A tryptophan, with its broad double ring, sits among the helices that form the binding site of this target, a TetR-like C-terminal domain-containing protein from Levilactobacillus brevis. The binder is a 90-residue minibinder that meets the site with two helices.

Target sequence: MALTLENWRPAVIQLLERIADNSKIFLNAYPYDDGVWRQSTNEFVAARLSILLHAMPEYRYLKEDVIETSAEFIAAGALGIINKWANDNFTASPRTVLDQITTANRLFNGILDRWKLS

Starting binder: MSKEEAKEVKKEIKEVGYEIAQKPFKKLIKLAKKDDEALALLDEKVFDVVLVVMLGMIAPLKDLKKIKKILKKLKEEKKEIEEFIEEKEN

Computed backbone of the complex, before any changes:
Amino acid sequence: MALTLENWRPAVIQLLERIADNSKIFLNAYPYDDGVWRQSTNEFVAARLSILLHAMPEYRYLKEDVIETSAEFIAAGALGIINKWANDNFTASPRTVLDQITTANRLFNGILDRWKLS
Amino acid sequence: MSKEEAKEVKKEIKEVGYEIAQKPFKKLIKLAKKDDEALALLDEKVFDVVLVVMLGMIAPLKDLKKIKKILKKLKEEKKEIEEFIEEKEN
Repeated sequence: MALTLENWRPAVIQLLERIADNSKIFLNAYPYDDGVWRQSTNEFVAARLSILLHAMPEYRYLKEDVIETSAEFIAAGALGIINKWANDNFTASPRTVLDQITTANRLFNGILDRWKLS
Repeated sequence: MSKEEAKEVKKEIKEVGYEIAQKPFKKLIKLAKKDDEALALLDEKVFDVVLVVMLGMIAPLKDLKKIKKILKKLKEEKKEIEEFIEEKEN
């Protein structure tokens, strides 16, 4: 399922389900990863989110560097939460993980709004 | 003997995986900004390639036949992506 404005939540849940369905491979490969695959995954997720943000009406007026930086930040945060989920043996549901990611992003935006006002 | 060959094939799996991440994937991302077919291929292939490389990392050294099969699969994925890119650039 491809990420679009109409199906982005179901598409992300499907991706998290694919990760959980392959959990044994991810858990067992982790000690052999020298960091290169984690970095490549970060770059991919950021690039994919940038494509989605460019397609969204509420974000299409943002400058390119703003979209790219925001996508990089969201990708790093989301992958951090996904890595914790893997370390917890994928106990939480994919929906719970997505809610954790979106809640963290909303909290951060609130902190930035306070910073701008000071 | 066969363990040393298995180590060499595992090293090649990582090297081919790096090649895919550094070249074909970056070109595919660029195409995906403007081309829905490229976007669909990107969404399919990134997860598959990552999974295949991880299978290579965890495969037991005694299982040389499996490790060689993983390398063959990875080269097929690379070729499929490269052929798609070449067709779009021509």

Every structure and change in binding described here comes from computer prediction, with nothing measured at the bench. Each candidate makes two replacements in the working design, the best binder so far. Replaced residues are always the binder's, and the residues they touch are the target's.

Problem: Asp43 forms a salt bridge with target Arg48, and Val50 rests on Trp37. What do Asp43→Ser and Val50→Leu do?

Solution: The predicted effect is negative. The model cannot place this binder reliably, so the cause is uncertain, though serine cannot supply the charge that pairs with arginine.

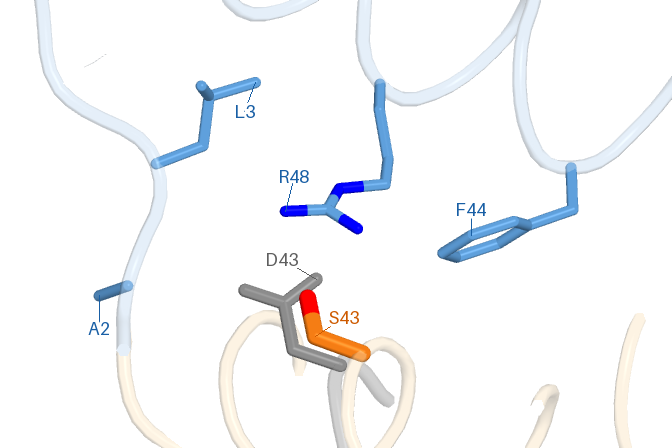
Asp43→Ser near target Phe44 and Arg48, with the old side chain gray, the new one orange and target residues blue. Throughout, dashed lines are the polar contacts of just the one model drawn; the text counts only contacts that most of the models share.

Problem: Gly17 grazes target Trp37, and Met57 lies against Tyr32. How do Gly17→Ala and Met57→Leu fare?

Solution: This candidate is predicted to bind worse, and no dependable pose emerges. Alanine may crowd the tryptophan, or branched leucine may fit less well than flexible methionine.

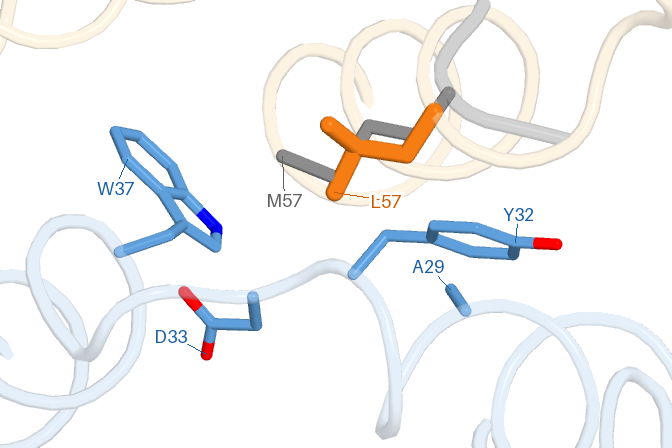
Met57→Leu beside target Ala29, Tyr32, Asp33 and Trp37.

Problem: Lys33 lies on target Ile51, while Leu51 contacts Asn22 and Ile25. What follows from Lys33→Gln with Leu51→Tyr?

Solution: The pair is predicted to be harmful. The binder's position becomes uncertain, perhaps because tyrosine's ring is too bulky for leucine's place.

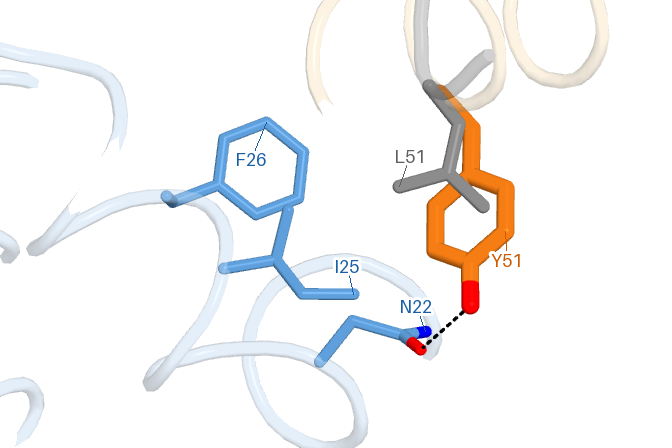
Leu51→Tyr with target Asn22, Ile25 and Phe26.

Problem: Lys14 pairs with target Asp34, and Tyr18 leans on Val36. What happens with Lys14→Arg and Tyr18→Gln?

Solution: They are predicted to be harmless, but no better, and are not kept. Arginine preserves the salt bridge and glutamine still reaches Val36, suggesting that this contact needs no ring.

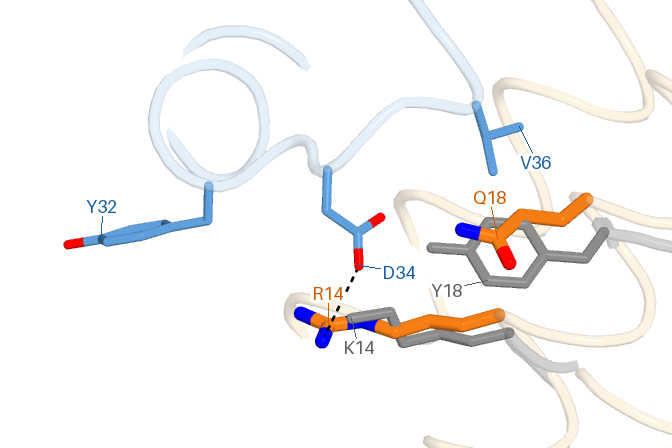
Tyr18→Gln and Lys14→Arg near target Tyr32, Asp34 and Val36.

Problem: Leu39 touches target Arg48, and Leu42 touches Phe44. Do Leu39→Arg and Leu42→Met alter binding?

Solution: The predicted effect is neutral, so the working design stands. Methionine reaches both Phe44 and Arg48, while the new arginine brings a like charge close to Arg48. Extra packing may offset repulsion, or both may matter little.

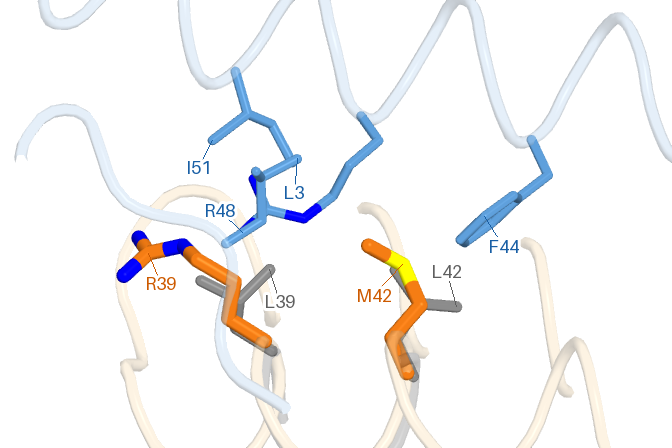
Leu39→Arg and Leu42→Met with target Phe44, Arg48 and Ile51.

Problem: Asp43 pairs with target Arg48, and Met54 covers Phe26 and Ala29. What comes of Asp43→Ser with Met54→Gly?

Solution: Binding is predicted to be far worse, with no trustworthy placement. Both candidates with Ser43 have lost ground, which casts suspicion on the missing salt bridge, although glycine's share is unknown.

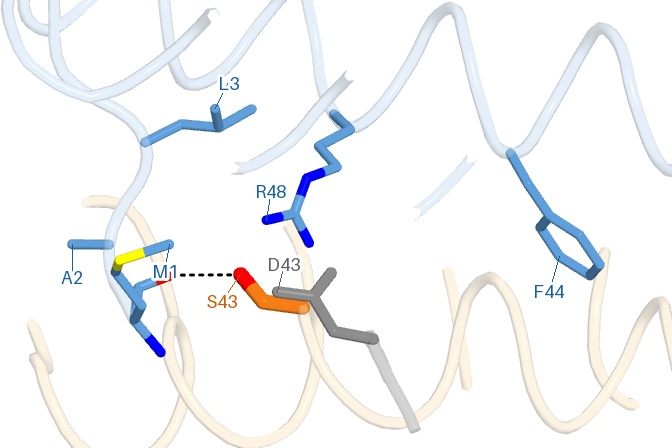
Asp43→Ser beside target Leu3, Phe44 and Arg48.

Problem: Phe47 nestles among target Leu15, Arg18, Ile19 and Phe26, and Met54 meets Phe26 and Ala29. What about Phe47→Gln and Met54→Leu?

Solution: The predicted effect is strongly negative. The model settles on no clear arrangement, plausibly because polar glutamine is a poor filling for a largely hydrophobic pocket.

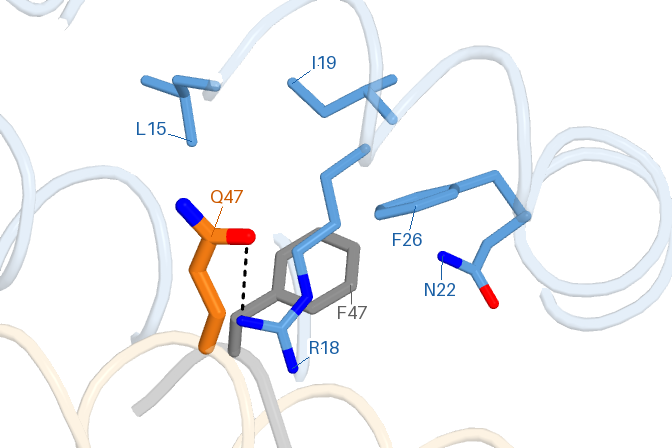
Phe47→Gln among target Leu15, Arg18, Ile19 and Phe26.

Problem: Ala21 brushes target Ser40, and Lys33 lies on Ile51. How does the binder take Ala21→Val and Lys33→Met?

Solution: It is predicted to bind about as well, and neither replacement is retained. The binder shifts, valine meets Gln39 and Ser40, and binder Tyr18 leaves Val36. Methionine keeps the Ile51 contact, probably by mimicking lysine's long hydrocarbon stem.

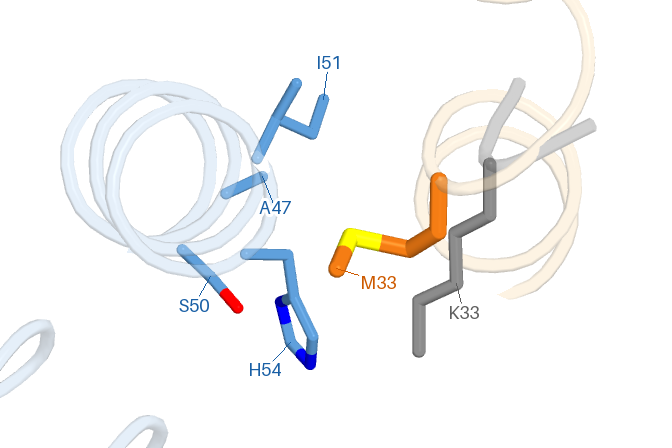
Lys33→Met near target Ala47, Ser50, Ile51 and His54.

Problem: Phe47 sits against target Leu15, Arg18, Ile19 and Phe26, with Leu51 nearby on Asn22 and Ile25. What is the effect of Phe47→Tyr and Leu51→Phe?

Solution: Together they are predicted to be very harmful, leaving the pose unresolved. The pocket may reject a hydroxyl, or position 51 may lack room for a ring, which would also fit the earlier result with tyrosine there.

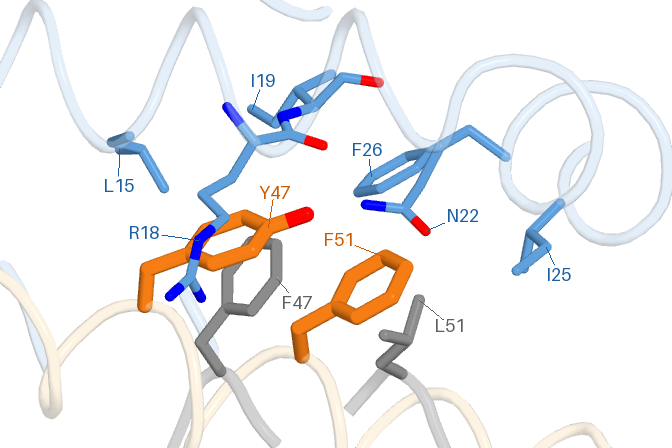
Phe47→Tyr and Leu51→Phe facing target Arg18, Ile19, Asn22, Ile25 and Phe26.

Problem: Tyr18 leans on target Val36, and Val53 on Trp37. Where do Tyr18→Asn and Val53→Phe lead?

Solution: The predicted effect is strongly positive, and this becomes the working design. Both new residues keep the old partners. Binder Ile20 and Ala21 now also press on Trp37, and the backbone of binder Gly17 hydrogen-bonds to it, while binder Ile29 leaves Ala47. A smaller residue on one helix and a larger one on the other seem to let both close around the tryptophan, though neither can take sole credit.

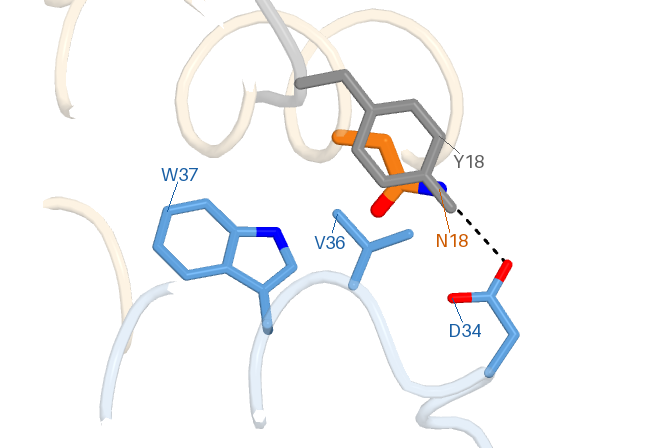
Tyr18→Asn beside target Asp34, Val36 and Trp37.

Problem: Gln22 touches target Val36, and Asp43 pairs with Arg48. What do Gln22→Glu and Asp43→Glu bring?

Solution: The candidate is predicted to bind worse. Yet Glu22 still touches Val36, and Glu43 keeps the salt bridge while adding a contact with Ala2. The contacts do not explain the loss.

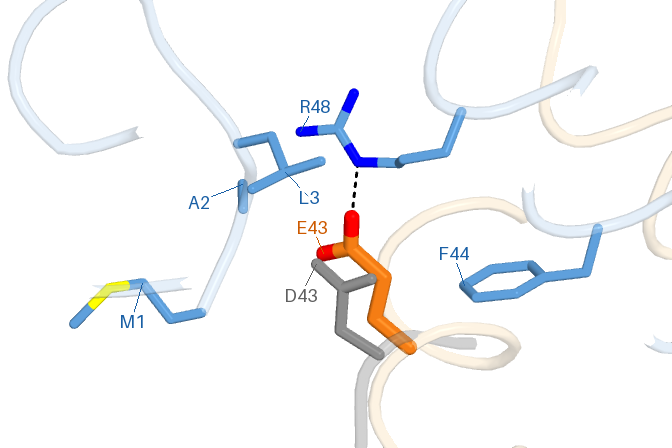
Asp43→Glu near target Ala2, Phe44 and Arg48.

Problem: Lys33 now lies along target Ala47 and Ile51 and pairs with Glu68, while Leu42 touches Phe44. How do Lys33→Val and Leu42→Pro turn out?

Solution: They are predicted to be severely harmful, and no reliable complex forms in the model. Proline probably disrupts the second helix, and valine has neither the reach nor the charge for Glu68.

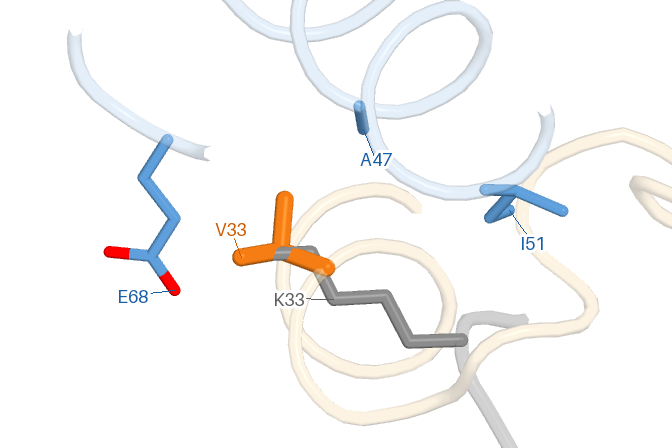
Lys33→Val near target Ala47, Ile51 and Glu68, with the variant laid onto the earlier design's pose.

Problem: Val49 and Phe53 both contact target Trp37. What results from Val49→Tyr and Phe53→Ile?

Solution: Much worse binding is predicted. Tyrosine meets Phe44 instead, and isoleucine finds no steady partner. Binder Gly17, Ile20 and Ala21 all lose Trp37, and new contacts elsewhere, including binder Met57 on that ring, apparently cannot compensate for the opened enclosure.

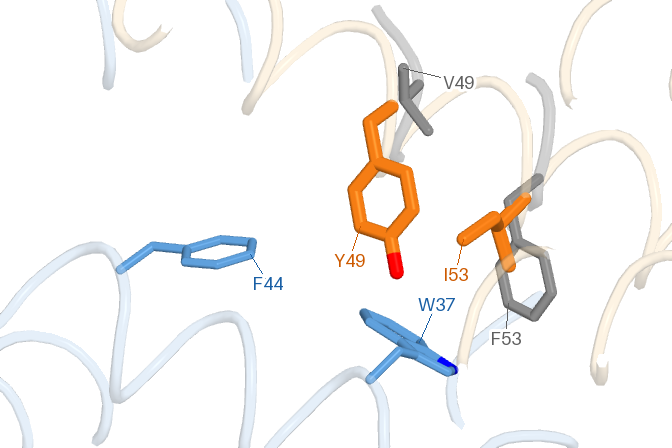
Val49→Tyr and Phe53→Ile with target Trp37 and Phe44.

Problem: Lys26 only skims target Glu43, and Ala32 only skims Ile51. What changes with Lys26→Arg and Ala32→Trp?

Solution: The predicted effect is negative. Arginine gains a salt bridge to Glu43, the new tryptophan spreads over Phe44, Ala47, Arg48 and Ile51, and binder Asn18 hydrogen-bonds to Trp37. However, binder Ile20 and Val49 lose Trp37, so the additions may cost a better fit there.

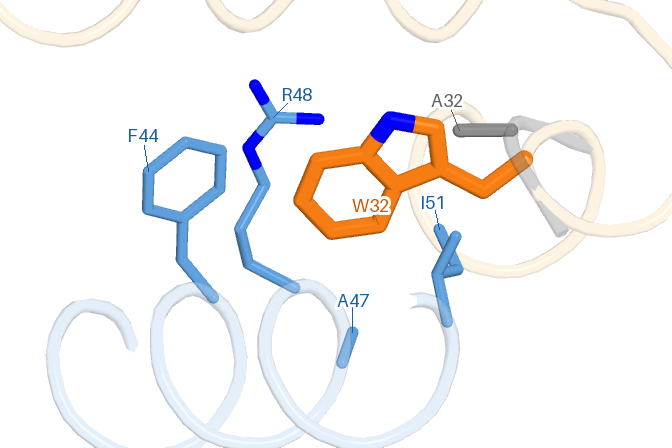
Ala32→Trp against target Phe44, Ala47, Arg48 and Ile51.

Problem: Ala21 touches target Trp37, and Ile58 spans Ile25, Asn28, Ala29 and Tyr32. How do Ala21→Leu and Ile58→Tyr perform?

Solution: This binder is predicted to bind far worse. Tyrosine hydrogen-bonds to Asn28 but gives up the other partners. Leucine reaches Trp37 and Ser40, while binder Gly17, Ile20 and Phe25 lose Trp37, as though the added bulk props the first helix away.

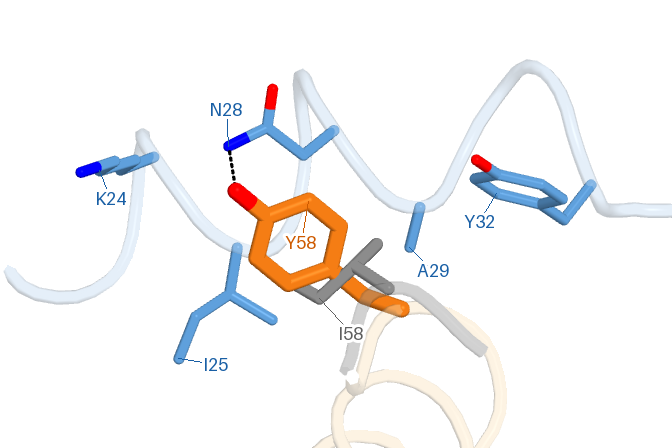
Ile58→Tyr near target Ile25, Asn28, Ala29 and Tyr32.

Problem: Val46 touches target Phe44, and Met54 covers Ile25, Phe26 and Ala29. What do Val46→Phe and Met54→Tyr do?

Solution: They are predicted to be helpful, and both enter the working design. Phenylalanine reaches Trp37, Ser40, Thr41 and Phe44, likely filling space that valine left open. Tyrosine stays on Phe26 and Ala29 and adds a hydrogen bond to Asp33.

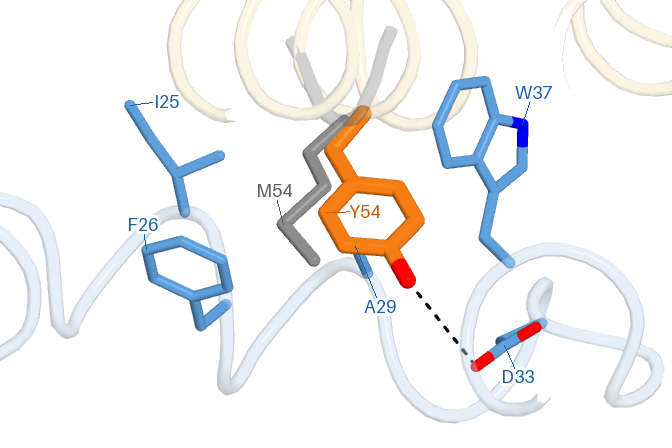
Met54→Tyr with target Ile25, Phe26, Ala29, Asp33 and Trp37.

Problem: Phe53 rests on target Trp37, while Tyr54 meets Phe26 and Ala29 and hydrogen-bonds to Asp33. What follows from Phe53→Tyr and Tyr54→Gly?

Solution: The predicted effect is negligible, and the working design stays. Tyr53 keeps a ring on Trp37, though binder Ile20 loses that contact. Glycine hardly reaches the target, but binder Val50 picks up Phe26. The side chain at 54 therefore seems dispensable here, hinting that Phe46 supplies much of the preceding gain.

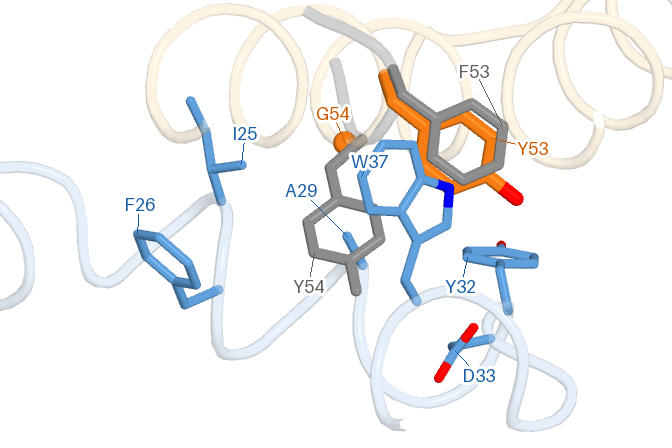
Tyr54→Gly and Phe53→Tyr near target Phe26, Ala29, Asp33 and Trp37.

Problem: Ile20 and Ala21 both lie against target Trp37. What comes of Ile20→His and Ala21→Leu?

Solution: The predicted effect is sharply negative. The binder shifts, and histidine makes no lasting contact, although leucine still touches Trp37 and binder Gln22 gains a hydrogen bond to Ser40. Both candidates with Leu21 fare much worse, suggesting limited room there.

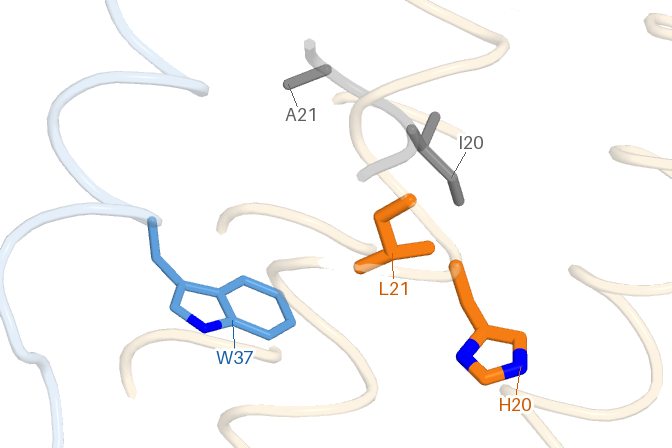
Ala21→Leu and Ile20→His at target Trp37, with the old binder laid onto the new pose.

The best design overall carries Tyr18→Asn, Val46→Phe, Val53→Phe and Met54→Tyr. It is predicted to bind far better than the starting binder, with a confidently modelled interface.

Final binder: MSKEEAKEVKKEIKEVGNEIAQKPFKKLIKLAKKDDEALALLDEKFFDVVLVFYLGMIAPLKDLKKIKKILKKLKEEKKEIEEFIEEKEN

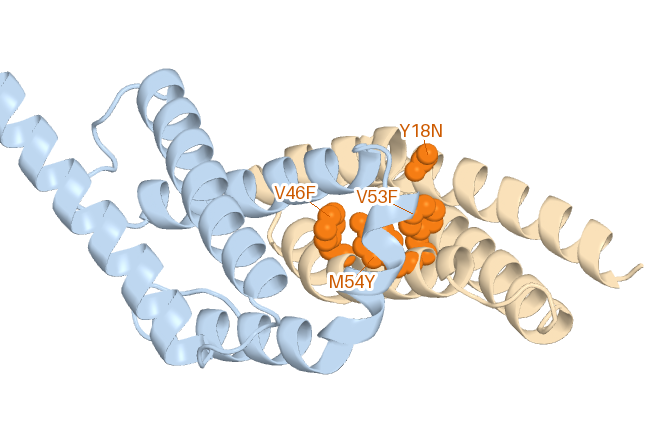
The whole final complex, with the target pale blue, the binder pale orange and the side chains that differ from the start as orange spheres.

The predictions favor, above all, a binder that encloses target Trp37. On the first helix, that means Gly17 with its backbone hydrogen bond, hydrophobic Ile20 and Phe25, and a small residue at 21. On the second, it means aromatic rings at 46 and 53, with compact valines at 49 and 50. Phenylalanine and tyrosine both appear to serve at 53, and position 54 seems forgiving once both rings are present.

Around this core, the predictions favor binder Phe47 in the pocket by target Leu15, Ile19 and Phe26, and aliphatic side chains at binder 51 and 58 along target Ile25. Salt bridges complete the modelled interface, including binder Asp43 with target Arg48, binder Asp48 with target Arg18, and a positive residue at binder 14 with target Asp34.

Because replacements come in pairs, individual blame remains an inference. Still, the predictions argue against polar groups at 47, rings at 51, leucine at 21, serine at 43, proline within a helix, and extra contacts gained at the expense of the fit around target Trp37.